# Designing a minibinder against a Lolium perenne CP2-like protein

The binder covers a surface made of a β-strand, a largely hydrophobic helix and nearby loops. It belongs to the target, the 2-oxoglutarate and iron-dependent oxygenase domain-containing protein CP2-like from Lolium perenne. All structures and binding outcomes here are computed, and none comes from an assay.

Target sequence: MMPNTLDKHGSGVAISEIGMKGMLDELMKKFISPLSTVLFPGVGGGSLDSQHSFVVSYSGDDSGLGMHMEEGHVVLNVCLEKKFTGGEMHFCGRRCANHMNSETHAEERVEYSHVRGQALLFHGNHMHYVHPTTTGFRANMTIWCKSSFYEEMMKSRKNFHWCRKCLSEDNI

The 70-residue starting minibinder, which is the first running best: NTENAMAIITFSYDADGNFVMDIEIKGVEDEDILRRAREAMADAVRATGDPYGSAEFPAPDKIRPIFRKR

Predicted starting complex, target first:
């Protein structure tokens, strides 16, 4: 399994442990889920029912993060700091676990640069890597949203219509 | 369709102090999906407001002190 945001640092702080669970549950129910119903229907976006949230920091000795996906079905990543450089996310297409090492096509590449007061909402299986934070201090809050309905419905599935390579292989 | 869909959401407060979320949708060219996503966000903001009042979302001042102790 490719490293995720927490694997690199082991230093994330679970938001539920500091009394913010209620706010984040409301954020998921009132904001993330309505958008996800429209943008991510195929990964349970309309039935998100749990979240796990944490904050991770990065400094000038950060070497970045290799290609990975997130544990959530739908993910919100929020930038909390202003004075830093680097840390860009490079997205490389959606892949299921069976195809996570497959080739990235040029048209799948999307770059996102963090800005304080901005958040990025994306599919949990959207593969990405992260450039080093080269100067300053960066902190991001990550919210992994999951659907228990989707987990149950899909636990025996081996092909996923949101996976570029599954779609390619099942093109009928 | 939505193969590379992602949303960039900007949190702010307007001149009257109301919580505002703006959305830019990437990886989607279907105009109906774009319209529905913008409507979903607008409806959510209208129905909910900012449940924490004066706090910026995310609430950096409330989160940063805890995080910086790490």

Every substitution is made in the binder, on the running best.

1. True or false: Glu3 to Arg strengthens predicted binding. False; it is essentially unchanged. This loop residue hydrogen-bonds to target Arg94 through the backbone before and after, which may explain why reversing its charge matters little.

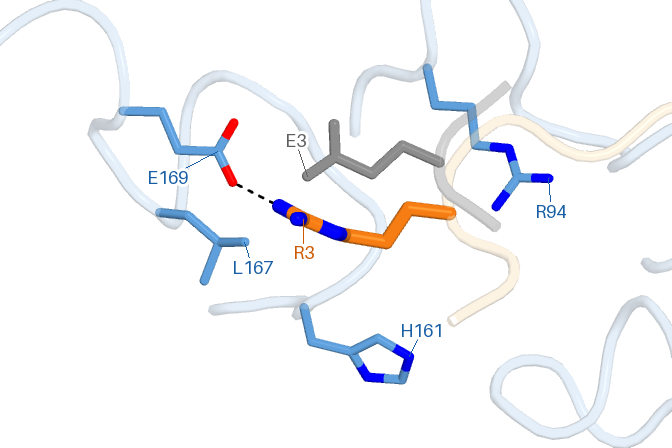
Glu3 to Arg near target Arg94, His161, Leu167 and Glu169, with the old side chain gray, the new one orange and target residues blue. These views use one predicted model apiece and draw its polar contacts as dashes; the text follows the consensus of the predictions, so the two can differ.

2. Could you say whether, after Glu3 to Lys, the binder is predicted to attach better? No, about as before. Lysine keeps the backbone bond to target Arg94 and adds a contact with target Leu167, to no evident benefit. Glu3 stays.

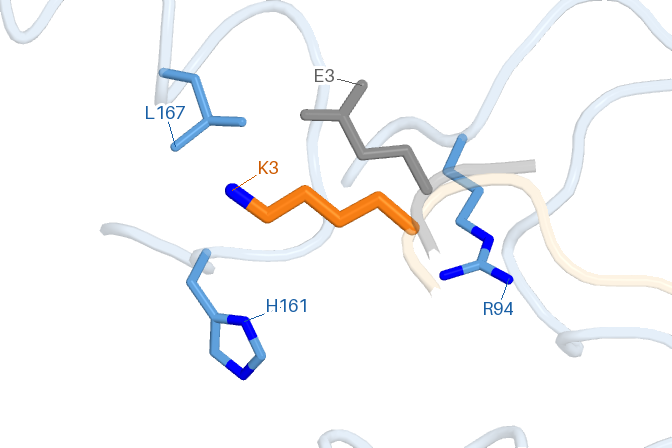
Glu3 to Lys near target Arg94, His161 and Leu167.

3. In predicted binding, is Ile8 to Val an improvement or a regression? Neither; it performs on par. Both side chains rest against target Tyr112 and Gln118 from the binder's first strand, so isoleucine's extra carbon seems dispensable. The running best stands.

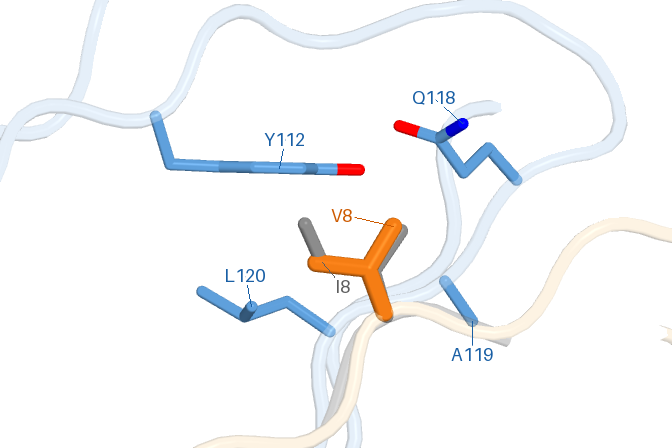
Ile8 to Val beside target Tyr112, Gln118, Ala119 and Leu120.

4. How does Thr48 to Trp alter predicted recognition of the target? Recognition is unchanged. In the binder's first helix, threonine touches target Lys30 and Phe31, while tryptophan meets only Phe31. Pairing aromatic rings brings no net gain here, and Thr48 stays.

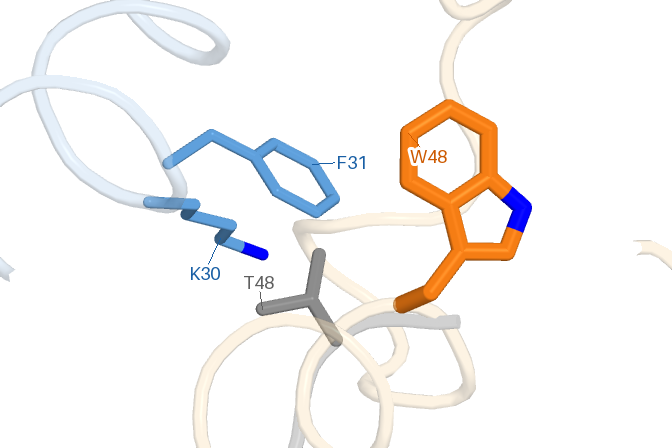
Thr48 to Trp beside target Lys30 and Phe31.

5. True or false: Glu3 to Pro strengthens predicted binding. False; it stays much the same. Proline has no backbone NH, yet the bond to target Arg94 survives, suggesting that the carbonyl supplies it. Glu3 is retained.

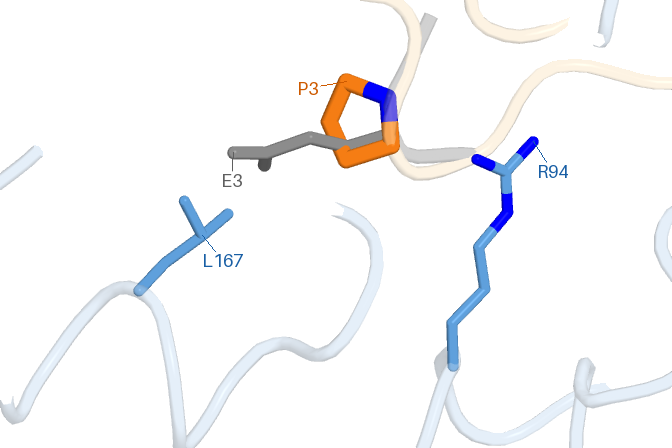
Glu3 to Pro near target Arg94 and Leu167.

6. After Phe57 to Ile, is the binder expected to attach better? No, about as before. The loop phenylalanine lies against target Met23 and Leu27, whereas isoleucine finds no lasting contact. Binder Arg64 also loses its salt bridge to target Glu81. Neither interaction appears essential, and the running best stands.

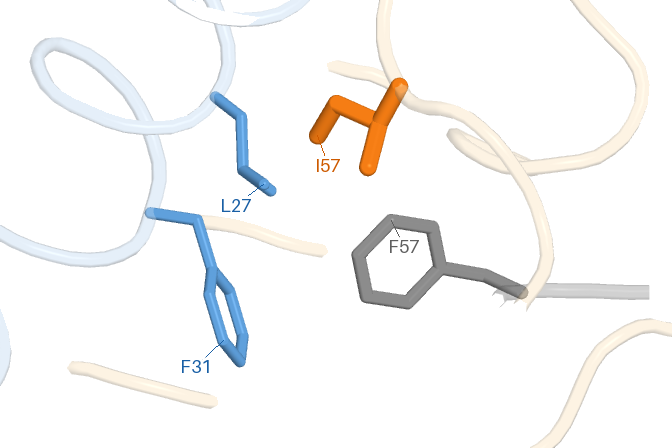
Phe57 to Ile near target Leu27 and Phe31, with the old binder laid onto the new pose.

7. Is Ile63 to Thr a predicted improvement or a regression? Neither; it performs on par. Isoleucine, on the binder's fourth strand, touches target Met20 and Leu80. The smaller, polar threonine gives up both, so this hydrophobic contact probably contributes little. Ile63 stays.

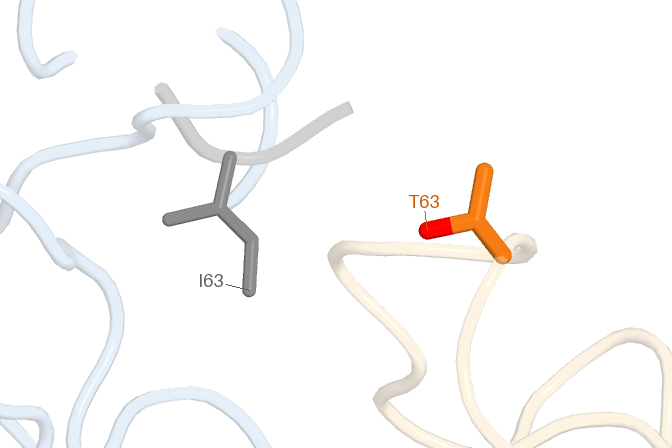
Ile63 to Thr, with the old binder laid onto the new pose and no target residue near enough to draw.

8. How does Ala7 to Val alter modelled recognition? It is unchanged. Both residues, on the binder's first strand, pair backbone to backbone with target Leu121 and nestle against it. A small branched side chain apparently fits, but Ala7 is kept.

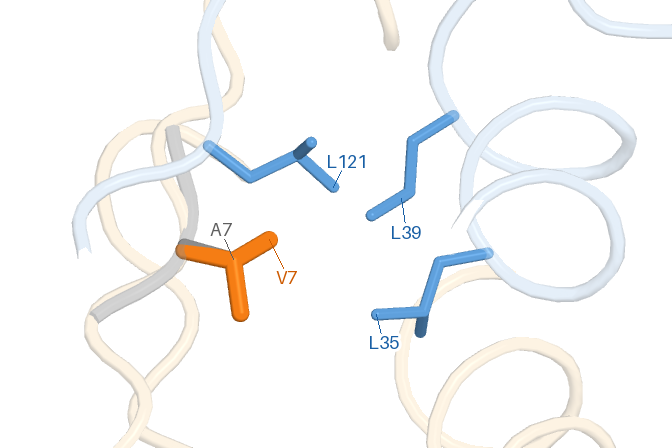
Ala7 to Val beside target Leu35, Leu39 and Leu121.

9. True or false: Ile66 to Leu strengthens predicted binding. False; it is essentially unchanged. Isoleucine touches target Ile18, while its differently branched isomer holds no stable contact, again suggesting a minor role for the binder's fourth strand. Ile66 stays.

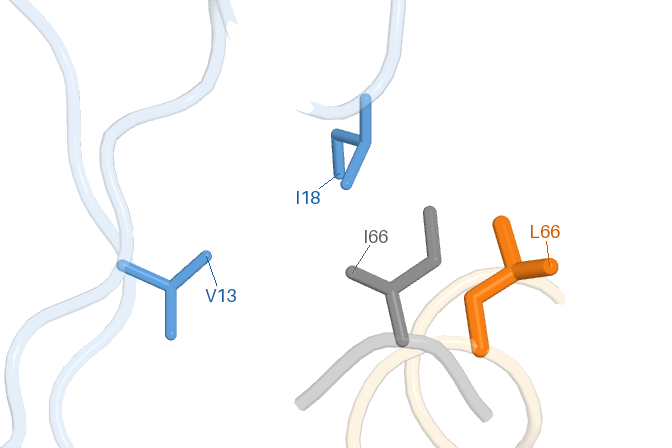
Ile66 to Leu near target Val13 and Ile18.

10. After Met6 to Gln, is the binder predicted to attach better? Yes, it attaches better, and this design becomes the running best. On the first strand, methionine contacts target Phe91, Val110, Leu120 and His126; glutamine keeps all but Val110. Elsewhere, binder Lys26 gains a hydrogen bond to the backbone of target Glu111. A polar tip of similar reach may suit a site that includes a histidine, though the contacts do not settle the cause.

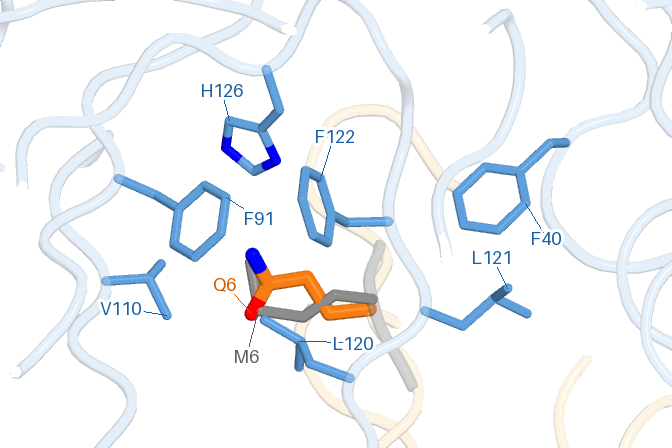
Met6 to Gln among target Phe40, Phe91, Val110, Leu120, Leu121, Phe122 and His126.

11. In predicted binding, is Ile8 to Tyr an improvement or a regression over the running best? Neither; it performs on par. The ring keeps target Tyr112 and Gln118 and also reaches Leu120. However, hydrogen bonds from binder Thr10 to target Gln118 and binder Lys26 to target Glu111 disappear, perhaps offsetting the added packing. Ile8 stays.

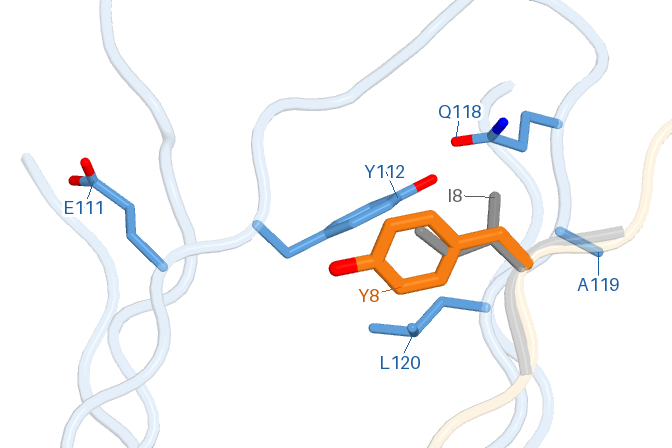
Ile8 to Tyr beside target Glu111, Tyr112, Gln118, Ala119 and Leu120.

12. How does Tyr52 to His alter predicted recognition? Recognition is unchanged. The loop tyrosine lies against target Met23 and Leu27, which the smaller, more polar histidine lets go. As with binder Phe57, covering this patch seems optional. Tyr52 stays.

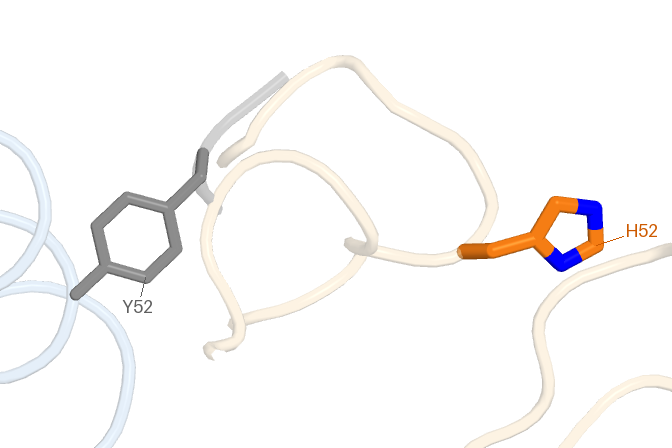
Tyr52 to His, with the old binder laid onto the new pose and no target residue near enough to draw.

13. True or false: Ala7 to Leu strengthens predicted binding. False; it gets far weaker, and Ala7 stays. Leucine keeps alanine's interactions with target Leu121 and reaches target Leu35 and Leu39 as well. But the binder shifts, and its Ile23 loses target Leu35. Since valine is tolerated, the likely problem is a side chain too long for the space between the target's strand and helix.

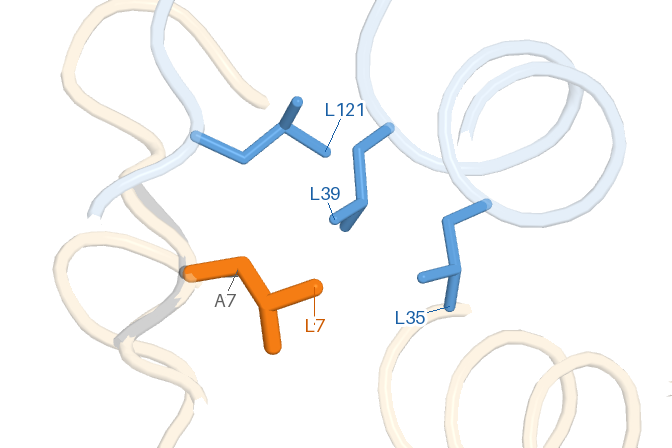
Ala7 to Leu beside target Leu35, Leu39 and Leu121.

14. After Ala40 to Leu, is the binder expected to attach better? No, it attaches less well, so Ala40 stays. On the binder's first helix, alanine sits against target Pro34. Leucine meets target Val38 instead, and binder Ala37 loses target Leu39. The added bulk probably disturbs the close fit between the helices.

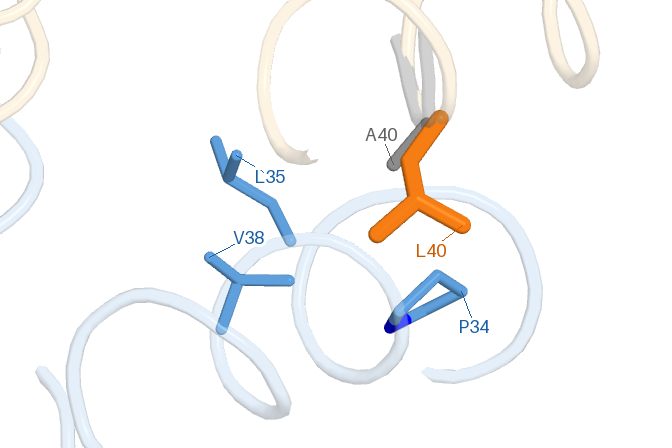
Ala40 to Leu beside target Pro34, Leu35 and Val38.

15. Is Pro51 to Leu a predicted improvement or a regression? An improvement, and it becomes the running best. The loop proline touches target Leu27 and Phe31, yet leucine makes no persistent target contact. The binder shifts: its Ala5 gains a backbone hydrogen bond to target Arg94, its Gln6 reaches target Phe122 and its Met41 meets target Phe31, while some other contacts lapse. The benefit may be indirect, with the loss of proline's rigid ring letting the binder settle differently.

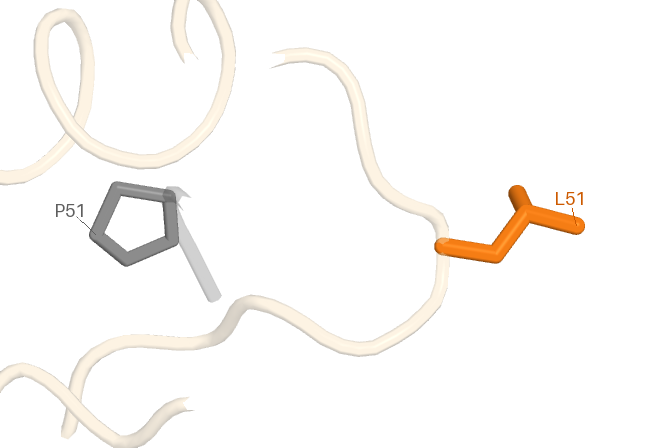
Pro51 to Leu, with the old binder laid onto the new pose and no target residue near enough to draw.

16. How does Ile8 to Arg alter predicted recognition? It is unchanged. Arginine rests against target Tyr112 and Gln118 as isoleucine does, presumably using its long hydrocarbon stem. Binder Ala5 loses its bond to target Arg94 without evident cost. Ile8 stays.

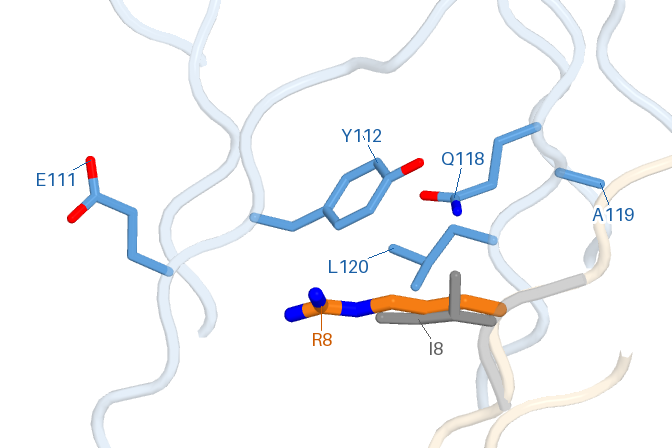
Ile8 to Arg beside target Glu111, Tyr112, Gln118, Ala119 and Leu120.

The best design overall carries Met6 to Gln and Pro51 to Leu. It has a confidently modelled interface and is predicted to bind far better than the start.

Final sequence: NTENAQAIITFSYDADGNFVMDIEIKGVEDEDILRRAREAMADAVRATGDLYGSAEFPAPDKIRPIFRKR

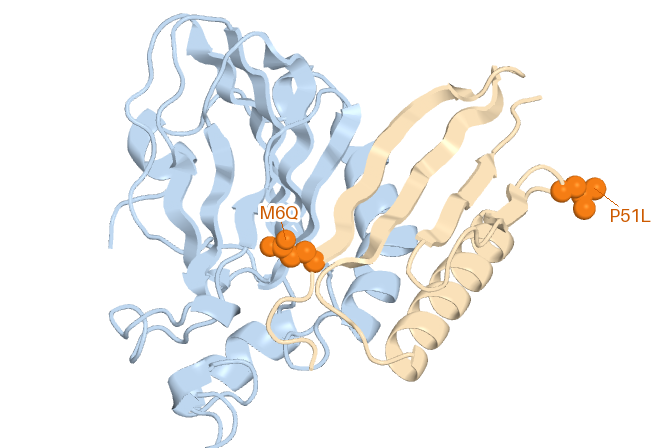
The whole final complex, with the target pale blue, the binder pale orange and the side chains that differ from the start as orange spheres.

The predictions favor a binder whose first strand pairs with the target's, joining the backbones of binder Ala7, Ile9 and Phe11 to target Leu121, Ala119 and Gly117. Binder position 7 should be small, either alanine or valine. Position 6 does better with glutamine than methionine against target Phe91, Leu120, Phe122 and His126. Position 8 accepts aliphatic, aromatic or positively charged side chains, and position 3, which holds target Arg94 through its backbone, is similarly permissive.

Against the target's helix, the predictions favor a small Ala40 facing target Pro34, with binder Met21, Met41, Ala44 and Thr48 gathered around target Phe31. In the following binder loop, leucine is preferred to proline at position 51. The contacts of binder positions 52, 57, 63 and 66 each appear expendable. The thing to avoid is extra bulk where the fit is already close: leucine at binder position 40 weakens predicted binding, and at position 7 it does so severely.